# Reading a nanobody interface on a UPF0235 protein

A glutamine on one of the target's helices sits at the heart of this site, offering both hydrogen bonds and a surface to lean against. The target is UPF0235 protein ISR53_10505 from Rhodospirillales, and the binder is a nanobody. Every structure and every change in binding described here is computed rather than measured.

Target sequence: MSPCSPFSGVQGGVRVRLRLNPKASANRISGLTTDPDGNAVLKATVTAVPEDGKANAALIKMLAREWKLAKSGFDIIHGATGQNKTVFVAGGTEQLLKKLQNWASHKLGNETS

Starting nanobody: QVQLVESGGGLVQAGGSLRLSCAASGRTRFLSAMGWFRQAQGKEREFVATIRWSDGSTYYTNSVKGRFTISRDDATNTVYLQMNSLKPEDTAIYYCAAALVNLGGYVDSPSLYLYWGQGTQVTVSS

Predicted starting complex, target first:
Amino acid sequence: MSPCSPFSGVQGGVRVRLRLNPKASANRISGLTTDPDGNAVLKATVTAVPEDGKANAALIKMLAREWKLAKSGFDIIHGATGQNKTVFVAGGTEQLLKKLQNWASHKLGNETS
Amino acid sequence: QVQLVESGGGLVQAGGSLRLSCAASGRTRFLSAMGWFRQAQGKEREFVATIRWSDGSTYYTNSVKGRFTISRDDATNTVYLQMNSLKPEDTAIYYCAAALVNLGGYVDSPSLYLYWGQGTQVTVSS
């Protein structure tokens, strides 16, 4: 199977698979890649160190700003101590999927390599 | 930037069969679901069937279960709808649709499908 979307609708919100690289030169959401299991994940970098949840907090702040959502609706439900993470975004599932799909179509459509 | 092109519609007598095809082209790397909706004259567009790209799971509206089969060809990014035992109430414009997200339990929501074809007419005469 080819990789599919990192975004999944679930009860009460959306799950997002991503890979976070801490201690990078910039805070950035840079596109898509695959995790070791071959699943599609969103690539992200933060400048924060990977200690005491600092990288996780920077990630949530960046995603919330990018998607214009409140930080309080975000939770890291898998991979809190690893680079491969699942983030839960609370809200109306259909509304969030539509928002994130539209965002992804512009972000992914502009990344050709 | 995904284009969907349907084919295979037409006129058929009740009890007959048709096979619809929908080929996806363009930036198809992360298509997550492809499926079919239909719209009869004077009615809302309704879900028919979808196939999830990651594992090939299929979903059907109740009125078509056992009669319609959705399938796919990964190599060509094409989905097919085999329609058997057709009834006059199956008469509609059939639209191919595709999504960039895993829809979970929302496979029947047309607002969540980002890309749409132009539609192909299926007419079932009695």
């Amino acid at each position: 199977m080819s990789p599919c979307s990192p975004f999944s609708g679930v009860q009460g919100g959306v799950r997002v698979r991503l890979r976070l690289n801490p201690k990078a030169s910039a805070n950035r959401i840079s596109g898509l890649t695959t995790d070791p299991d071959g699943n599609a994940v969103l690539k992200a970098t933060v400048t924060a160190v990977p200690e005491d949840g600092k990288a996780n907090a920077a990630l949530i702040k960046m995603l919330a700003r990018e998607w214009k959502l409140a930080k309080s609706g975000f939770d890291i439900i898998h991979g809190a101590t690893g680079q491969n993470k699942t983030v839960f975004v609370a809200g109306g599932t259909e509304q969030l999927l539509k928002k994130l799909q539209n965002w992804a179509s512009h972000k992914l459509g502009n990344e050709t390599s | 930037q995904v284009q969907l092109v349907e084919s295979g519609g037409g006129l058929v007598q009740a009890g007959g069969s048709l096979r619809l095809s929908c080929a996806a082209s363009g930036r198809t790397r992360f298509l997550s679901a492809m499926g079919w909706f239909r719209q009869a004259q004077g009615k809302e567009r309704e879900f028919v069937a979808t196939i999830r790209w990651s594992d090939g799971s299929t979903y059907y509206t109740n009125s078509v279960k056992g009669r319609f089969t959705i399938s796919r060809d990964d190599a060509t990014n094409t989905v097919y709808l085999q329609m058997n035992s057709l009834k006059p109430e199956d008469t509609a414009i059939y639209y191919c649709a595709a999504a960039l997200v895993n829809l979970g339990g929302y496979v029947d929501s047309p607002s969540l499908y980002l890309y749409w074809g132009q539609g192909t007419q299926v007419t079932v005469s009695s």

Numbering is sequential along each chain, not by an antibody scheme. The binder's CDR3 lies against that glutamine, the target's Gln101, and reaches the target strand from Phe7 to Gly9. Each variant is built on the best design so far and replaces it only if predicted to bind better.

## S32L/Y106F

The binder's Ser32 grazes the target's Cys4 and Ser5, while its Tyr106 rests on the target's Thr93 and Glu94. Suppose S32L/Y106F is introduced: what happens to predicted binding?

It decreases sharply, and no reliable pose emerges. Both mutations remove a hydroxyl, and leucine adds bulk, but either could be responsible.

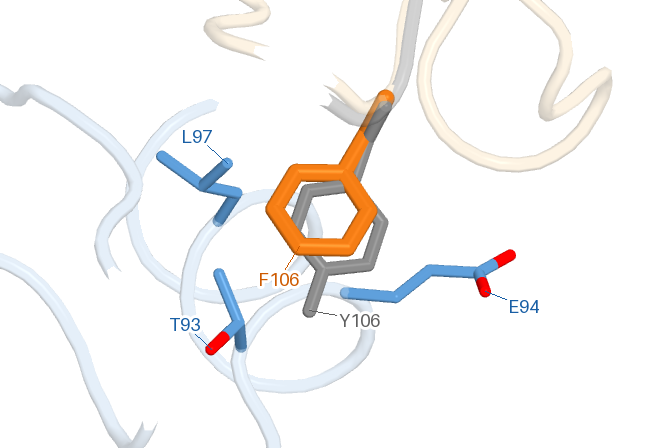
Y106F beside the target's Thr93, Glu94 and Leu97, with the old side chain gray, the new one orange and target residues blue. In every panel, a dashed line is a polar contact in that particular model; the text follows the consensus of the predictions, so the two can differ.

## S54R/Y106R

The binder's Ser54, in CDR2, lies against the target's Cys4, and its Tyr106 against Thr93 and Glu94. Is S54R/Y106R a predicted improvement?

No, it is a large step backward, with the binder's placement uncertain. Two long, charged side chains may be hard to accommodate, though their effects cannot be separated.

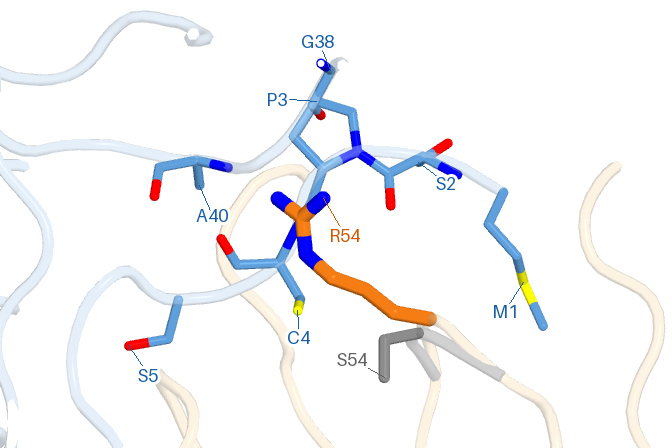
S54R, laid onto the earlier design's pose, near the target's Met1 through Ser5.

## R27N/Y106T

The binder's Arg27, in CDR1, brushes the target's Leu108, Glu111 and Thr112, and its Tyr106 covers Thr93 and Glu94. Does R27N/Y106T leave predicted binding intact?

No, it impairs it severely, leaving no dependable pose. Losing the aromatic ring could matter, but so could losing the charge.

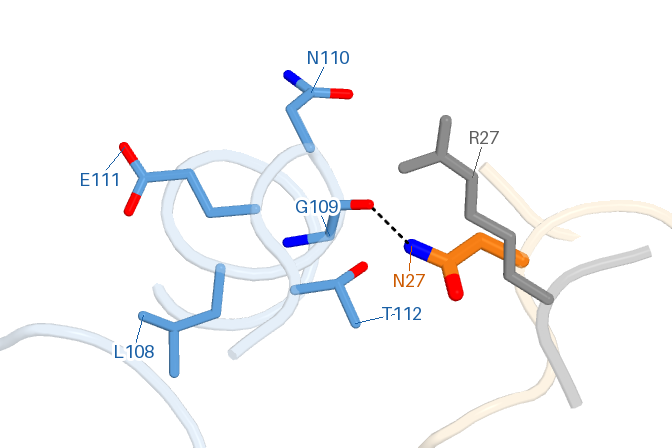
R27N alongside target residues Leu108 through Thr112.

## D55G/N102S

The binder's Asp55 hardly reaches the target's Met1. Its Asn102 pairs backbone to backbone with the target's Phe7 and Gly9 and leans on Ser8. Would D55G/N102S give a stronger or weaker predicted binder?

Much weaker, with no settled pose. Asn102 has more contact to lose, although glycine might also loosen CDR2.

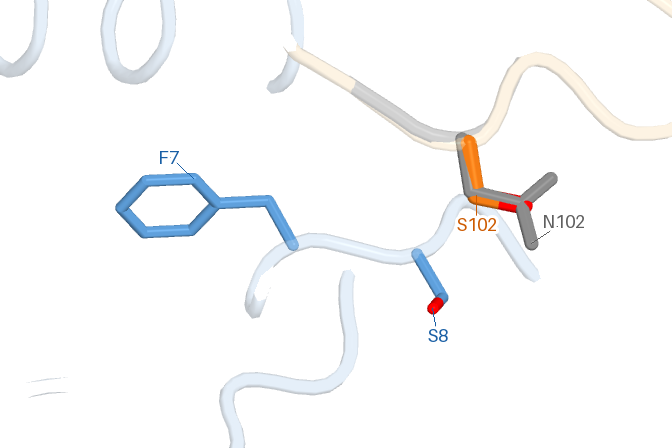
N102S next to the target's Phe7 and Ser8.

## L100E

The binder's Leu100 nestles against the target's Gln101 and Ser105, and its backbone hydrogen-bonds to Ser5 and Gln101. How does predicted binding respond to L100E?

It decreases. Glutamate keeps the backbone bonds and the Gln101 packing but loses the target's Ser105. The binder's Phe30 also leaves the target's Ala40, while its Asn102 gains hydrogen bonds to target residues Ser5, Phe7 and Ser8. Partly burying a charge probably outweighs those gains.

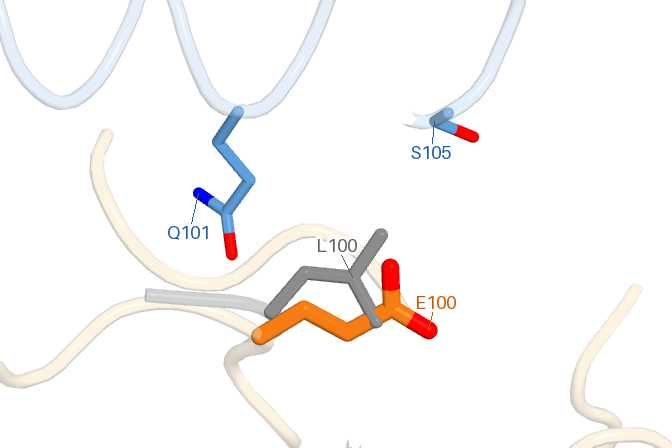
L100E facing the target's Gln101 and Ser105.

## V101T/N102W

The binder's Val101 sits among the target's Phe7, Leu97 and Gln101, and its Asn102 pairs with the target strand. Is V101T/N102W expected to beat the best design so far?

No, it falls far behind and cannot be placed with confidence. Threonine brings a hydroxyl into largely hydrophobic surroundings, and tryptophan may crowd the strand; either might suffice.

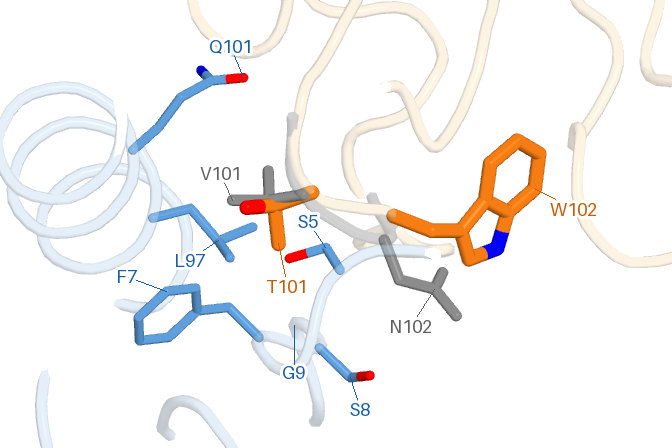
V101T/N102W, laid onto the earlier design's pose, with the target's Phe7, Ser8, Gly9, Leu97 and Gln101.

## L100I/L103F

The binder's Leu100 contacts the target's Ser5, Gln101 and Ser105, whereas its Leu103 only skims the target's Leu97. Does predicted binding hold up under L100I/L103F?

No, it suffers badly, and the pose is uncertain. Both positions stay hydrophobic, so shape is the likelier problem, whether isoleucine's earlier branch or phenylalanine's bulk.

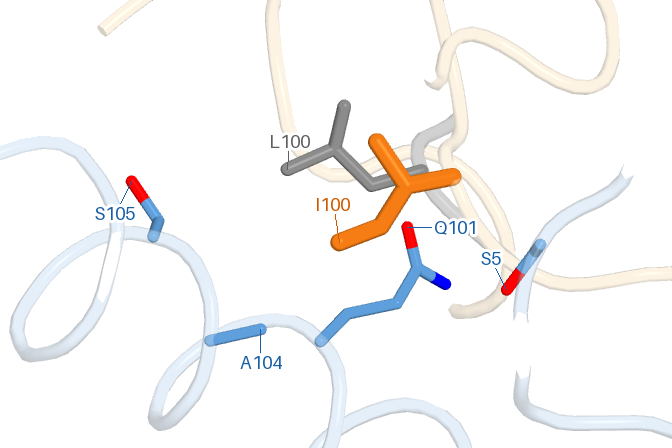
L100I among the target's Ser5, Gln101, Ala104 and Ser105.

## L112E

The binder's Leu112 lies along the target's Glu94, Leu97 and Lys98, with a backbone hydrogen bond to Gln101. Should L112E make the modelled binder stronger or weaker?

Far weaker, without a trustworthy pose. Despite the nearby lysine, a carboxylate probably suits neither the target's greasy Leu97 nor its like-charged Glu94.

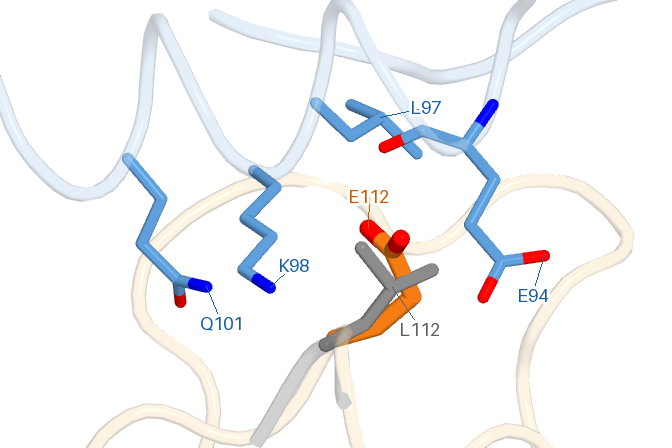
L112E, laid onto the earlier design's pose, by the target's Glu94, Leu97, Lys98 and Gln101.

## F30D/Y115F

The binder's Phe30 rests on the target's Leu32 and Ala40, and its Tyr115 grazes the target's Ser105. What does F30D/Y115F do to predicted binding?

It drops steeply. The binder's Asp30 scarcely meets the target's Leu32, and its Phe115 makes no lasting contact. A short, charged group on a hydrophobic patch is the likelier cause, though neither mutation is isolated.

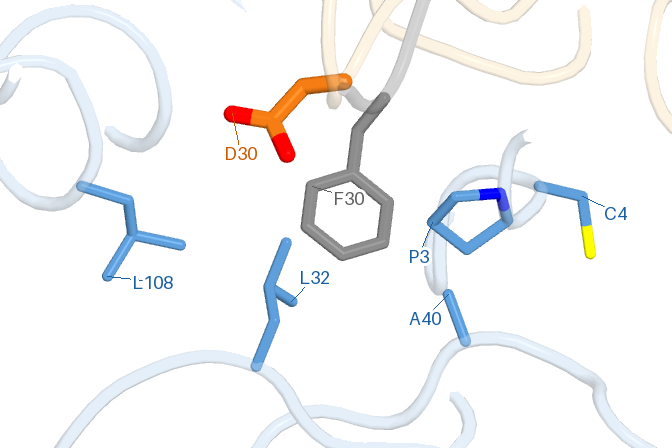
F30D near the target's Leu32, Ala40 and Leu108.

## F30W

The binder's Phe30 covers the target's Leu32 and Ala40. Is F30W alone a predicted improvement?

Yes, and it becomes the best design so far. Tryptophan keeps those contacts and extends to the target's Thr33, Thr34 and Leu108. Its larger ring appears to cover hydrophobic surface that phenylalanine leaves open.

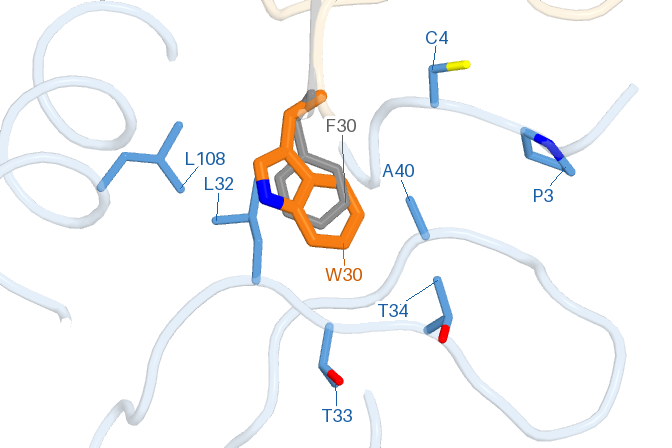
F30W with the target's Leu32, Thr33, Thr34, Ala40 and Leu108.

## N102F

In the F30W design, the binder's Asn102 pairs with the backbone of the target's Phe7 and Gly9 and touches Ser8. Does N102F preserve predicted binding?

No, it impairs it greatly. Phenylalanine keeps the same pairing and packing, so these contacts do not explain the loss.

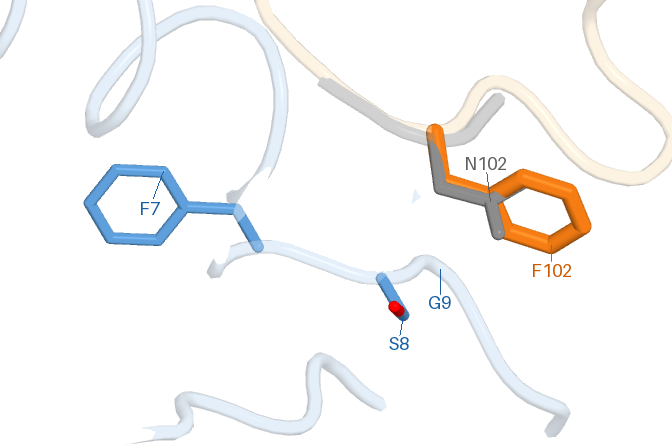
N102F beside the target's Phe7, Ser8 and Gly9.

## N102S

The binder's Asn102 holds the same stretch of target strand, Phe7 to Gly9. Would N102S on its own be predicted to bind more strongly or more weakly?

Much more weakly, again with the contacts unchanged. Since a small polar residue and a large aromatic one both fare poorly, asparagine's particular reach and amide hydrogen bonding may be what counts.

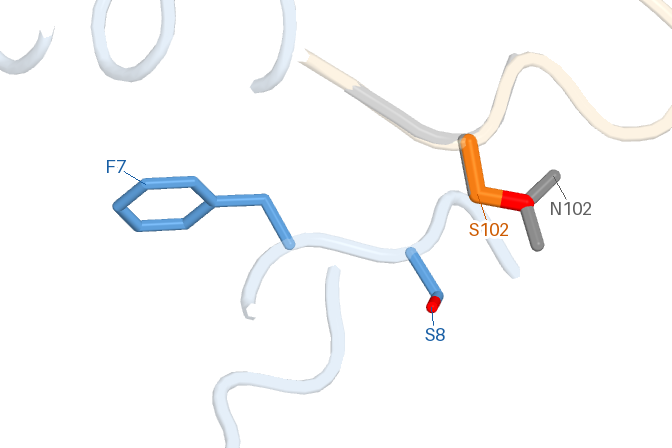
N102S against the target's Phe7 and Ser8.

## R27N/W53L

In the F30W design, the binder's Arg27 forms a salt bridge with the target's Glu111 and leans on Thr112. Its Trp53 brushes the target's Cys4. What happens to predicted binding with R27N/W53L?

It increases, and both mutations carry forward. The binder's Asn27 only skims the target's Leu108 and Glu111, its Leu53 skims Ser2, and its Trp30 gains packing on Pro3. These contacts hardly explain the gain, but the salt bridge seems dispensable.

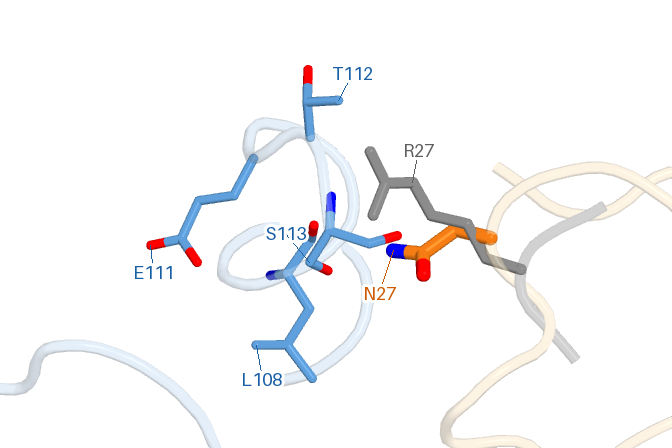
R27N near the target's Leu108, Glu111, Thr112 and Ser113.

## N27R/R52S

The binder's Asn27 now grazes the target's Leu108 and Glu111, and its Arg52 has no persistent target contact. Is N27R/R52S expected to improve on the best design so far?

Yes, and it takes over. The restored Arg27 hydrogen-bonds to the backbone of the target's Leu108, Glu111 and Thr112, while the binder's Ser52 stays clear. The binder's Ser32 gains bonds to the backbone of the target's Cys4 and Ser5, and its Ser54 shifts its packing from Cys4 to Pro3. Its Trp30 loses the target's Pro3, and its Tyr106 loses Glu94. The new hydrogen bonds plausibly help, but neither mutation can take sole credit.

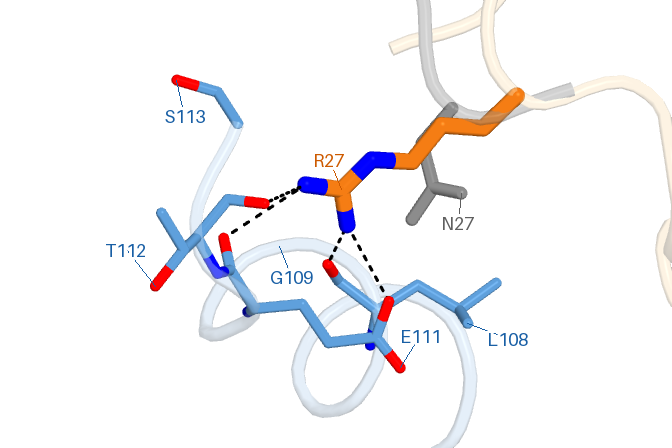
N27R with the target's Leu108, Gly109, Glu111 and Thr112.

## R29F/L114F

The binder's Arg29 hydrogen-bonds to the target's Thr34, and its Leu114 rests on the target's Gln101. Does R29F/L114F leave predicted binding intact?

No, it impairs it. The binder's Phe29 merely packs against the target's Thr34, while its Phe114 touches Gln101 and Ser105. Its Ser32 and Ser54 both lose their bonds to the target's Cys4 backbone. The added packing apparently does not repay the lost hydrogen bonds.

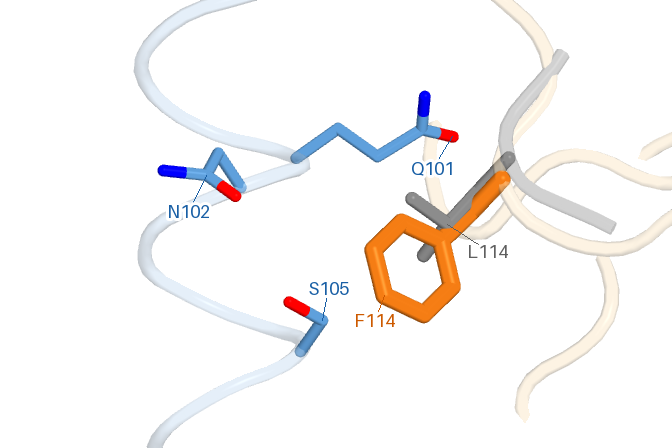
L114F by the target's Gln101, Asn102 and Ser105.

## R27G/S54T

The binder's Arg27 bonds to the target backbone at Leu108, Glu111 and Thr112. Its Ser54 touches the target's Pro3 and bonds to the Cys4 backbone. Would R27G/S54T yield a stronger or weaker predicted binder?

Weaker. The binder's Gly27 has no lasting contact, and its Thr54 packs on the target's Ser2 and Cys4 without the hydrogen bond. Its Leu31 and Leu53 gain backbone bonds to the target's Ser2, and its Trp30 regains Pro3. However, its Ser32 loses its bonds, and its Asn102 lets go of the target's Gly9. The rearrangement looks like a poor trade, whichever mutation drives it.

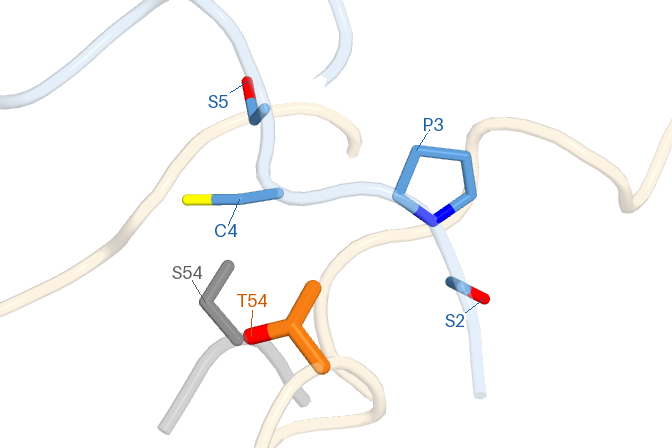
S54T alongside the target's Ser2, Pro3, Cys4 and Ser5.

## S32I

The binder's Ser32 hydrogen-bonds to the backbone of the target's Cys4 and Ser5. Where does predicted binding go with S32I?

It decreases sharply. Isoleucine presses on the same residues but has no hydroxyl to bond with them. The binder's Ser54 trades its Pro3 contact and Cys4 bond for simple packing on the target's Cys4, and its Tyr106 regains the target's Glu94. This spot probably needs a small, polar side chain.

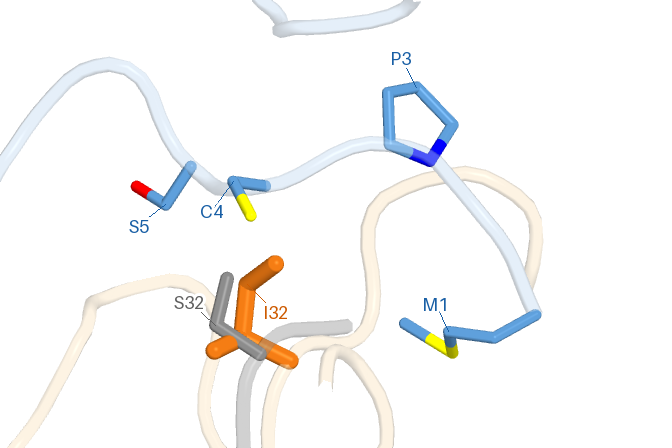
S32I near the target's Pro3, Cys4 and Ser5.

## R27E/Y106R

The binder's Arg27 bonds to the target backbone at Leu108, Glu111 and Thr112, and its Tyr106 rests on the target's Thr93. Is R27E/Y106R a predicted improvement?

No, it is a step backward. The binder's Glu27 only brushes the target's Leu108 and Thr112, while its Arg106 keeps Thr93 and bonds to the Gly9 backbone. Its Asp55 and Asn102 gain packing on the target's Met1 and Phe7, respectively, but its Ser32 and Ser54 lose their bonds to the target backbone. Glutamate cannot donate hydrogen bonds as arginine does, which may contribute.

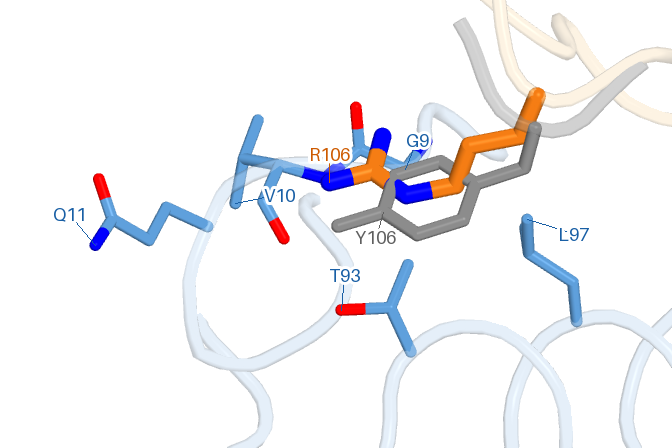
Y106R among the target's Gly9, Val10, Gln11, Thr93 and Leu97.

## F30W/R52S/W53L

The best design overall carries F30W/R52S/W53L, with position 27 back at arginine. It is predicted to bind far better than the starting nanobody, through a confidently modelled interface.

Final nanobody: QVQLVESGGGLVQAGGSLRLSCAASGRTRWLSAMGWFRQAQGKEREFVATISLSDGSTYYTNSVKGRFTISRDDATNTVYLQMNSLKPEDTAIYYCAAALVNLGGYVDSPSLYLYWGQGTQVTVSS

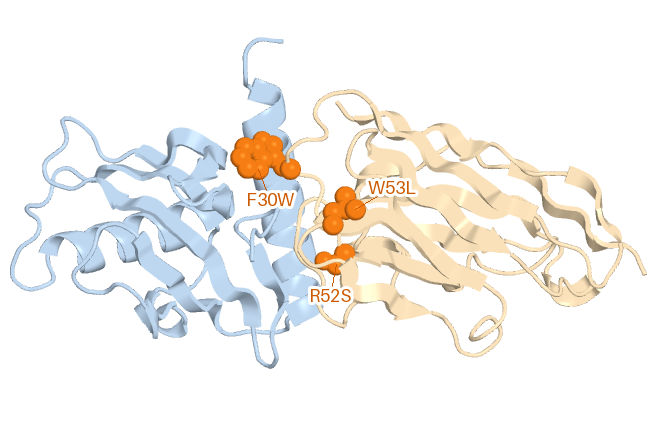
The final complex, with the target pale blue, the binder pale orange and side chains that differ from the start as orange spheres.

## What this target wants

The predictions favor a hydrophobic CDR3 face against the target helix bearing Leu97 and Gln101. The binder's Leu100, Val101 and Leu112 supply it, and glutamate at 100 or 112 is best avoided. Position 102 prefers asparagine, whose side chain in the final model bonds to the target's Ser5, Phe7 and Ser8 while its backbone pairs with the strand.

In CDR1, the predictions favor a large aromatic at 30, with tryptophan covering the target's Leu32, Ala40 and Leu108. Position 32 does best with serine bonding to the target's N-terminal backbone, and poorly with a bulky hydrophobic residue.

The evidence is softer where mutations come only in pairs. The binder's Ser54 and Tyr106 are worth keeping, as is Arg29. Arg27 offers useful bonds to the target's C-terminal backbone but does not seem essential. At 52 and 53, the models lean toward side chains smaller than the original arginine and tryptophan, even though they make little direct contact with the target.